# Fitting a nanobody to a DUF3006 domain

A helix-borne phenylalanine, flanked by leucines, marks the site studied here on a DUF3006 domain-containing protein from Eubacteriales. Beside it lie strands and loops rich in charged side chains. The binder is a nanobody, and all structures and binding effects below come from computation, not from experiment.

Target sequence: MKQRAIVDRFEGEFIILECDDGKYIKINRANAPAMVGEGMVVWYEDDRILSIDEAETARQEYDLQKRFERLLGRRNLM

Starting nanobody: QVQLVESGGGLVQPGGSLRLSCVDSRSILRRNALNWYRQAPGKERELVAALISRSNRVYADSVKGRFTISRDNAKNTVYLQMRDLKPEDTAVYYCNLYGRRSGELLPWGQGTQVTVSS

A model of the two together, with the target as the first chain:
């Protein structure tokens, strides 16, 4: 059953994923699409990254952008 | 335990440039949204810039067009390139990481002082 995770970082030949439950797993770069990058939401199964979830990646980036824009708006009220 | 280390500050004349650096001492930690803040004497710490993704950055209006946030993944370093500096940019500058899932920041580091003065 494939599962979703976020690419946390790279360590040598390994990609470190943060799972929904907060646990971390390692996947060899050889078992992932070449364009996988930090912060991307991916689908994985066993020891392999199957695909990048571009829509969810964009949605999470939008949420972060809105949060930071709100912080900037608070500064502007001063 | 974990701190980001800021550097690259200094004394510079109005119109000058500086590039600040931020190094994550624990390269194994998450790097979600990278951000820079500043705090002038007697004022609250304010957000200056955030790097959401390779193609998505946000800036405070007061620095837009003059400051650029960027990342060098090979060096585990985040930069704030500051151009056309003004006296009102004088502050201690801090970087931080913002967890995409947790919504939490890391503990603040010591920061790096930027002074813009003739």
């Amino acid at each position: 059953m494939k599962q979703r995770a976020i690419v946390d970082r790279f360590e040598g030949e390994f990609i470190i994923l943060e799972c929904d439950d907060g646990k971390y797993i390692k996947i060899n770069r050889a078992n992932a699409p070449a364009m996988v990058g930090e912060g991307m939401v991916v689908w994985y199964e066993d020891d392999r990254i199957l695909s990048i979830d571009e829509a969810e990646t964009a949605r999470q980036e939008y949420d972060l952008q809105k949060r930071f824009e709100r912080l900037l708006g608070r500064r502007n009220l001063m | 335990q974990v701190q980001l280390v800021e550097s690259g500050g200094g004394l510079v004349q109005p119109g000058g440039s500086l590039r600040l650096s931020c190094v994550d001492s624990r390269s194994i930690l998450r790097r979600n949204a990278l951000n820079w803040y500043r705090q002038a004497p007697g004022k609250e710490r304010e957000l200056v810039a955030a790097l959401i993704s390779r193609s998505n950055r946000v800036y405070a209006d007061s620095v837009k067009g003059r400051f650029t946030i960027s990342r060098d993944n090979a060096k585990n370093t985040v930069y704030l390139q500051m151009r056309d500096l003004k006296p009102e940019d004088t502050a201690v500058y801090y970087c931080n990481l913002y967890g995409r899932r947790s919504g939490e920041l890391l503990p603040w580091g010591q920061g790096t002082q930027v002074t813009v003065s003739s």

Numbering runs sequentially along each chain, without an antibody scheme. That phenylalanine is the target's F68, initially surrounded by the nanobody's A33, N35, L47, A50, I52 and Y98. Every mutation is in the nanobody, and each variant is built on and compared with the parent sequence, the best design so far.

## 1. I28T, Y59W and Y98R

With I28T, Y59W and Y98R, the variant is expected to bind about as well as the parent sequence. In CDR3, Y98 packs against the target's L64, R67 and F68 and hydrogen-bonds to R67, whereas arginine keeps only F68. T28 in CDR1 newly reaches target R9, and W59 in CDR2 grazes target L72 as tyrosine does. A new salt bridge from nanobody D61 to target R74 may help offset the loss.

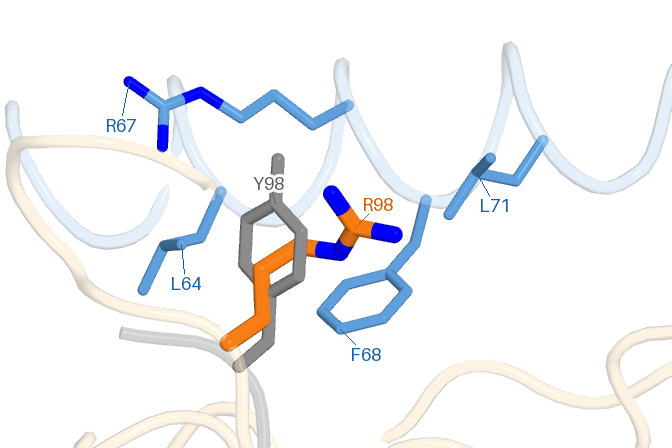
Y98R beside target L64, R67, F68 and L71, with the old side chain gray, the new one orange and target residues blue. In every panel, a dashed line is a polar contact in that particular model; only those that persist from model to model count as bonds in the text.

## 2. N56R

N56R leaves predicted binding essentially unchanged. This CDR2 position keeps its hydrogen bond to target Q65, and the longer arginine also packs against it. Nanobody R54 and R100 gain salt bridges to target E61 and E18, but R100 leaves target L64, so the changes may cancel.

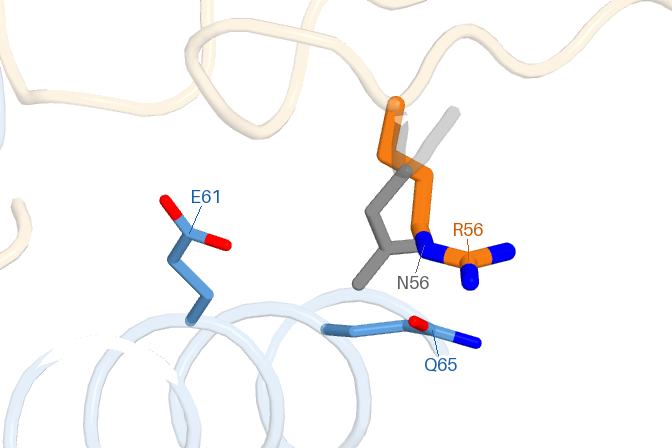
N56R with target E61 and Q65.

## 3. I52L

The I52L variant is expected to be neither a stronger nor a weaker binder. Isoleucine in CDR2 lies against target E61, L64, Q65 and F68. Leucine keeps only Q65 and F68, and neighbouring S53 loses its hydrogen bond to target E61, suggesting that those lost contacts contribute little.

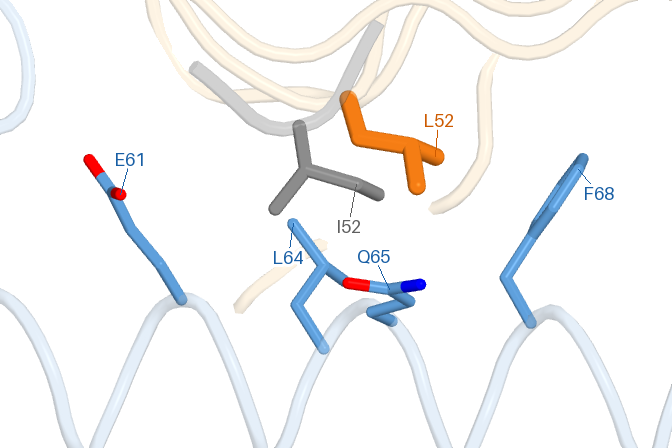
I52L with target E61, L64, Q65 and F68.

## 4. N35K, Y59V and R101F

Combining N35K, Y59V and R101F gives what is expected to be a weaker binder. No reliable pose emerges, so only the old contacts can guide us. N35K puts a charge beside target F68, R101F removes CDR3's salt bridges to target E18 and D20, and Y59V alters a marginal contact with target L72. The first two are plausible causes, but neither is isolated.

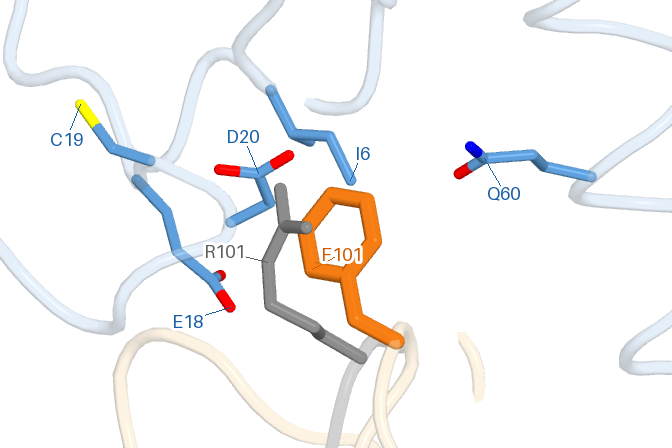
R101F with target I6, E18, C19, D20 and Q60.

## 5. S53D and Y98K

S53D with Y98K is expected to be a weaker binder, and its placement is uncertain. Aspartate replaces a hydrogen-bond partner of target E61 with a like charge. Lysine removes the ring lying on target L64, R67 and F68, although variant 1 tolerates a positive residue here, so charge at 98 is an incomplete explanation.

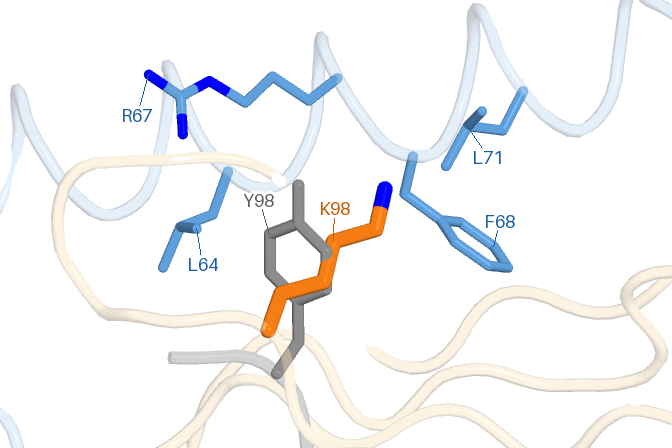
Y98K with target L64, R67, F68 and L71.

## 6. S27V

Predicted binding holds steady with S27V. Serine in CDR1 only brushes target R9, while valine packs against it. This small added surface seems insufficient to matter.

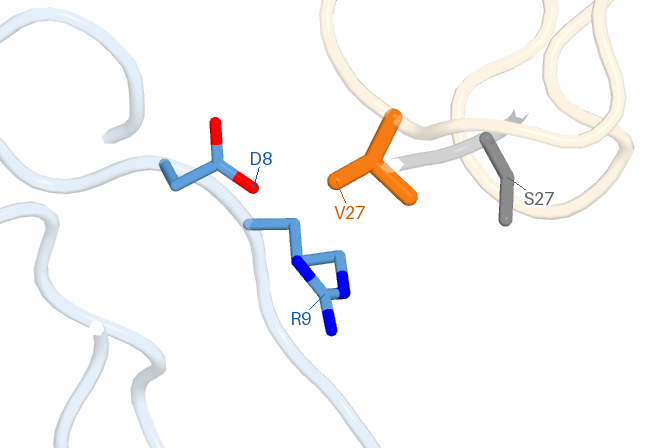
S27V near target D8 and R9, with the old binder laid onto the new pose.

## 7. A50G, N56H and Y98F

A weaker binder is expected from A50G, N56H and Y98F together. The complex cannot be modelled with confidence. Glycine removes the methyl group touching target F68, histidine replaces the amide bonded to target Q65, and phenylalanine lacks the hydroxyl for bonding to target R67. Their separate effects are unresolved.

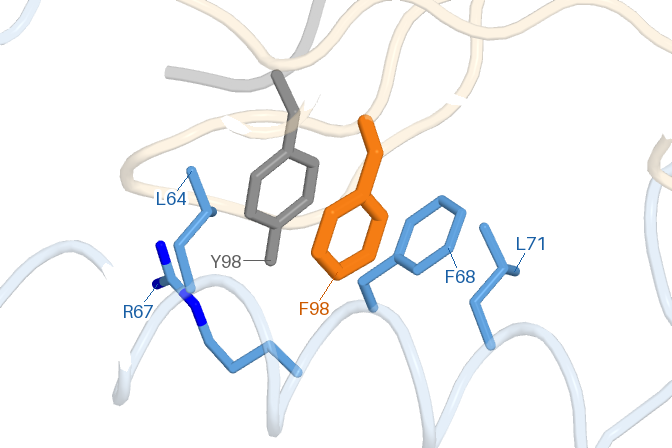
Y98F with target L64, R67, F68 and L71.

## 8. I28Y and Y59R

I28Y and Y59R make no appreciable difference to expected binding. Neither isoleucine nor tyrosine at 28 touches the target consistently, and R59 gives up a faint contact with target L72. Both side chains appear peripheral, and the parent sequence is still the starting design.

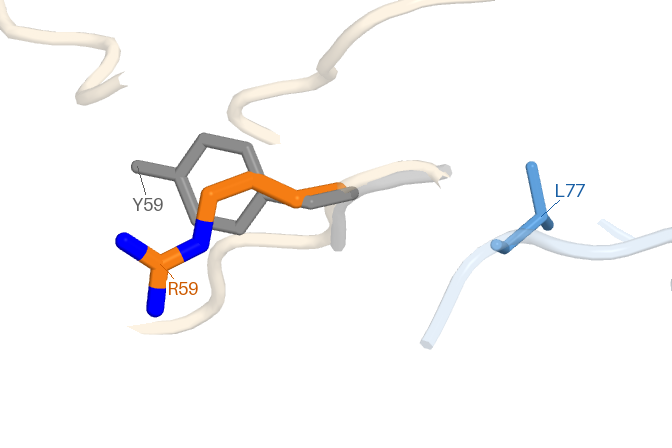
Y59R near target L77, with the old binder laid onto the new pose.

## 9. L29S and R31S

The variant carrying L29S and R31S is expected to be a stronger binder. Previously, L29 has no stable contact and R31 only skims target D8. Now both CDR1 serines hydrogen-bond to D8, and S31 also pairs backbone to backbone with it and bonds to target E18. Nanobody R100 gains a bond to the backbone of target G39.

Small hydroxyl side chains probably let the loop approach the strand closely while satisfying its carboxylates. Both mutations enter the parent sequence.

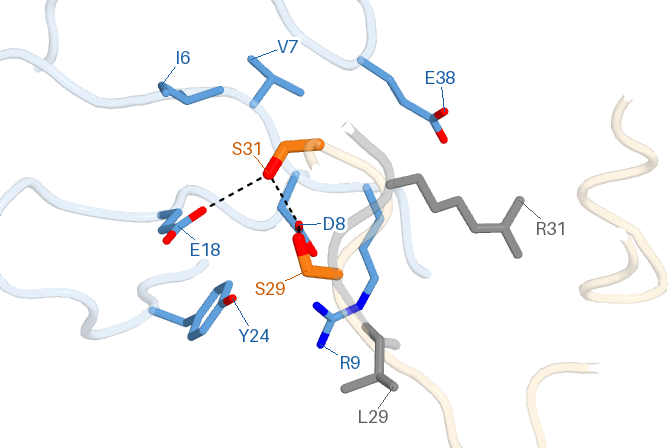
R31S and L29S with target residues including D8, R9 and E18.

## 10. S27W

Adding S27W is expected to make a stronger binder, and it is carried forward. Serine scarcely reaches target R9 and E11, but tryptophan packs against R9 and Y24. Nanobody R30 also settles against R9 and N32 bonds to target E18, although Y98 loses its bond to target R67. A broad ring suits arginine and tyrosine neighbours, which may explain the contrast with valine, tested on the earlier parent sequence.

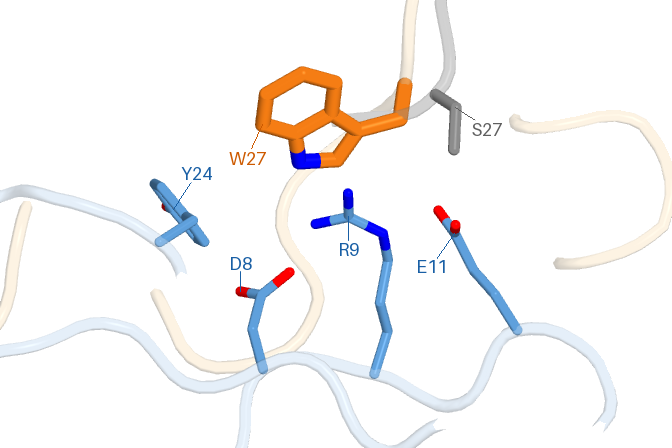
S27W with target D8, R9, E11 and Y24.

## 11. S31E, V58Q and Y59Q

Together, S31E, V58Q and Y59Q are expected to give a much weaker binder. There is no dependable pose. Glutamate replaces the serine bonded to target D8, plausibly bringing both crowding and repulsion. Q58 makes a hydrophobic contact with target L72 polar, while the bond from Y59 to target R74 uses the backbone and need not depend on tyrosine.

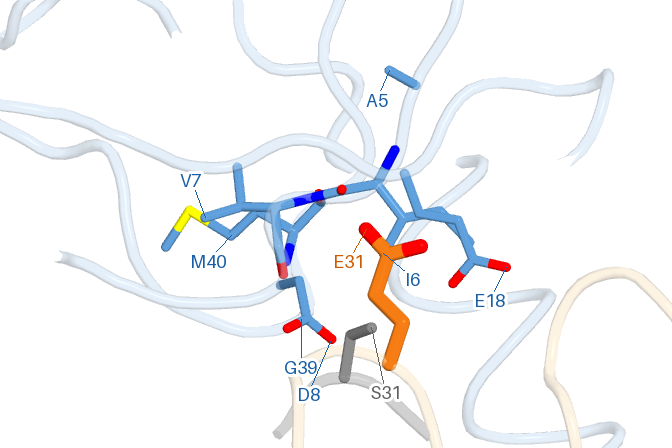
S31E near target D8, E18 and G39, with the variant laid onto the earlier design's pose.

## 12. N32V and Y59I

The N32V and Y59I variant is expected to be a weaker binder. Valine cannot retain asparagine's hydrogen bond to target E18, and nanobody S31 shifts its bonding from target D8 to E18. I59 loses the backbone bond to target R74 and merely grazes L72. Disturbance of CDR1's polar network is a likely contributor, though the mutations are not separated.

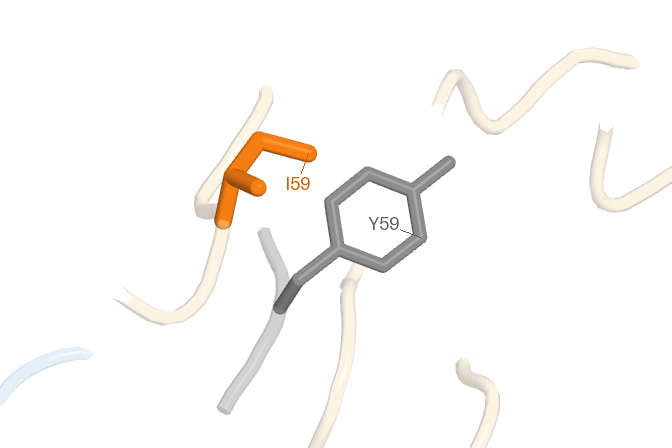
Y59I, with no target residue close enough to be drawn.

## 13. N32D and R100N

A far weaker binder is expected when N32D joins R100N. No trustworthy pose is found. Aspartate places a negative charge where N32 bonds to target E18. Asparagine is probably too short to replace R100, which lies along target I6 and L64 and bonds to Q60 and the G39 backbone. Either change could be costly.

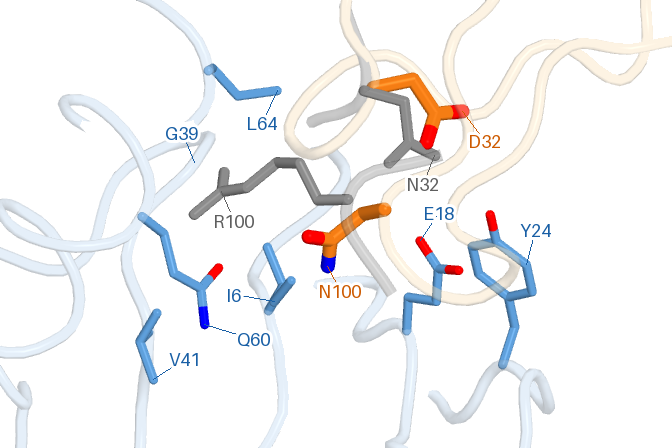
R100N and N32D near target I6, E18, G39, Q60 and L64, with the variant laid onto the earlier design's pose.

## 14. R30K, A33S and I52L

With R30K, A33S and I52L, the nanobody is expected to be a much weaker binder. K30 keeps the backbone bond to target D8 but loses arginine's packing on target R9 and E38 and its salt bridge to E38, leaving a positive charge near R9. The links from nanobody N32 to target E18 and from framework R71 to target E38 also disappear.

S33 and L52 keep their predecessors' helix contacts, and I52L alone is neutral in variant 3. This points toward R30K, without excluding a cost from serine beside target F68.

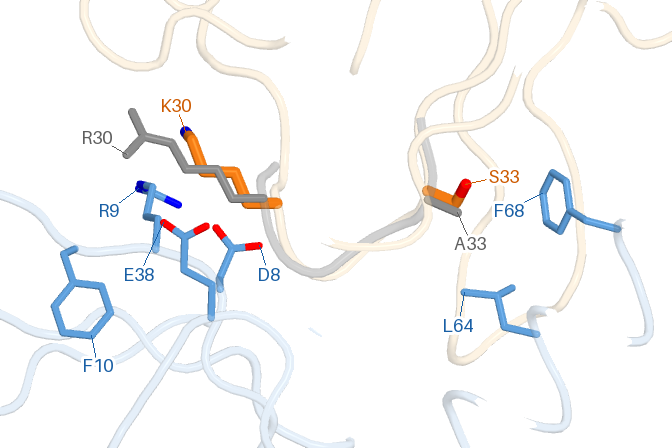
R30K and A33S with target residues including D8, R9, E38 and F68.

## 15. V58L

V58L is expected to bind much like the parent sequence. The CDR2 side chain trades target L72 for Q65 and F68, apparently an even exchange, and the mutation is not retained.

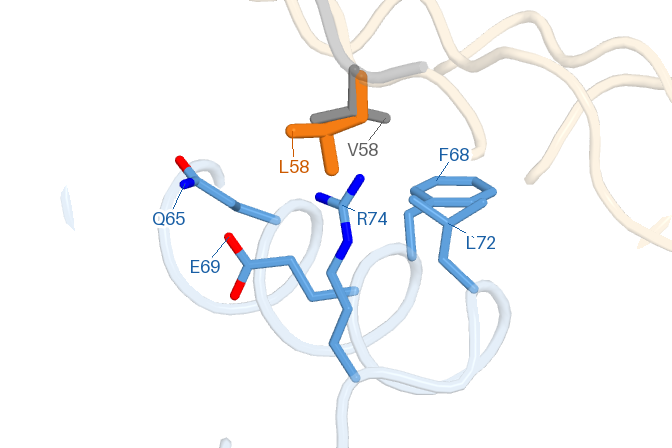
V58L with target Q65, F68, E69, L72 and R74.

## 16. A33P, V58L and G99S

The combination of A33P, V58L and G99S is expected to be a stronger binder and becomes the parent sequence. Proline extends alanine's contact with target F68 to L64 and may stiffen the end of CDR1. L58 now spans target Q65, F68, E69 and L72. S99 brushes target E18 where glycine has no steady contact, while nanobody R71 loses its salt bridge to target E38.

Because V58L alone is neutral, the gain seems to need at least one of its companions.

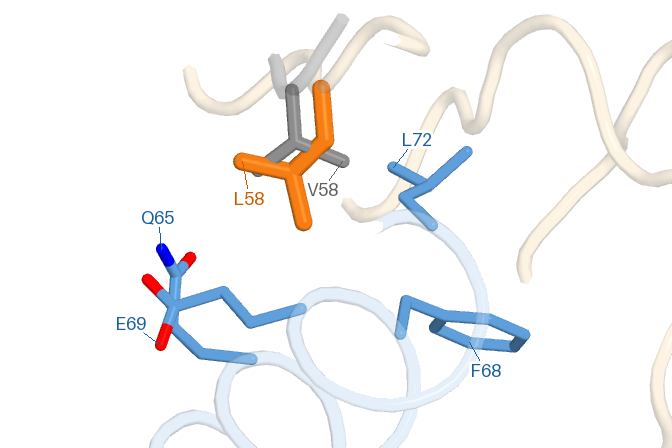
V58L with target Q65, F68, E69 and L72.

## 17. Y98F, G103K and L105D

Introducing Y98F, G103K and L105D in CDR3 yields what is expected to be a stronger binder, and all are kept. F98 preserves the packing on target L64, R67 and F68 without the hydrogen bond to R67 that tyrosine has regained in the parent sequence. Unlike leucine, D105 just reaches R67, perhaps offering charge complementarity, while position 103 stays out of contact.

These contacts do not clearly explain the gain. They do suggest that Y98F is tolerable, and that variant 7 suffers from its other mutations or their combination.

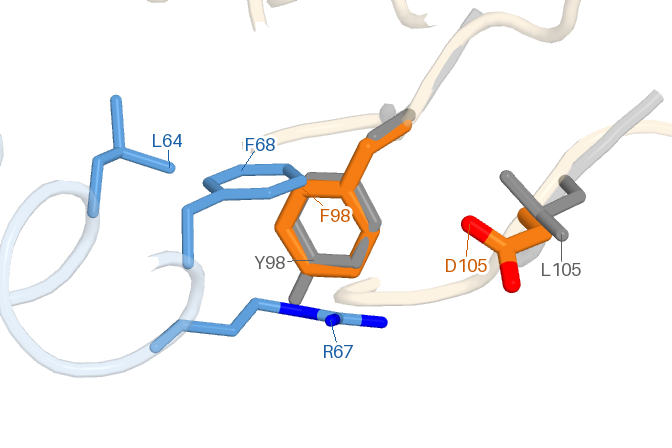
Y98F and L105D with target L64, R67 and F68.

## The resulting design

Variant 17 is the best overall, with a confidently modelled interface, and is expected to be a far stronger binder than the start. It carries S27W, L29S, R31S, A33P, V58L, Y98F, G99S, G103K and L105D.

Final nanobody: QVQLVESGGGLVQPGGSLRLSCVDSRWISRSNPLNWYRQAPGKERELVAALISRSNRLYADSVKGRFTISRDNAKNTVYLQMRDLKPEDTAVYYCNLFSRRSKEDLPWGQGTQVTVSS

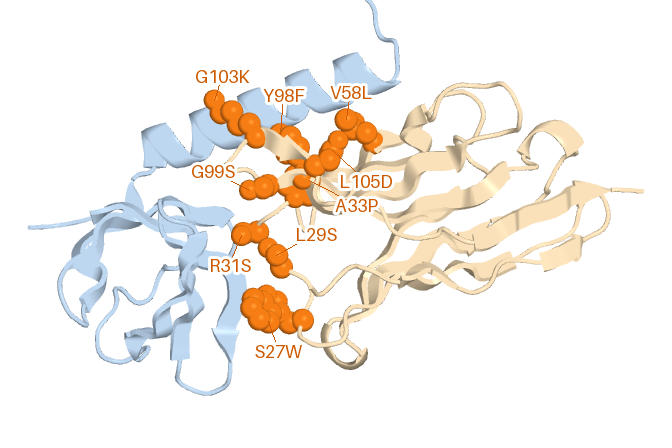
The final complex, with the target pale blue, the binder pale orange and side chains that differ from the start as orange spheres.

## What this target wants

On the target helix, the predictions favor a largely nonpolar cover over L64, F68, L71 and L72. Nanobody P33, L47, A50, I52, L58 and F98 provide it, with N35 alongside. The ring at 98 needs no hydroxyl.

At the target's strands, they favor a closely fitting CDR1: a large aromatic at 27 against target R9 and Y24, serines at 29 and 31 for D8, and asparagine at 32 for E18. Nanobody arginines complete the fit, with R30 reaching target E38, R100 spanning I6, G39, Q60 and L64, and R101 pairing with E18.

The models discourage acidic residues at nanobody positions 31, 32 and 53, a hydrophobic residue at 32, lysine at 35, and replacement of those arginines. Each warning comes from combined mutations, so it remains an inference about the individual position.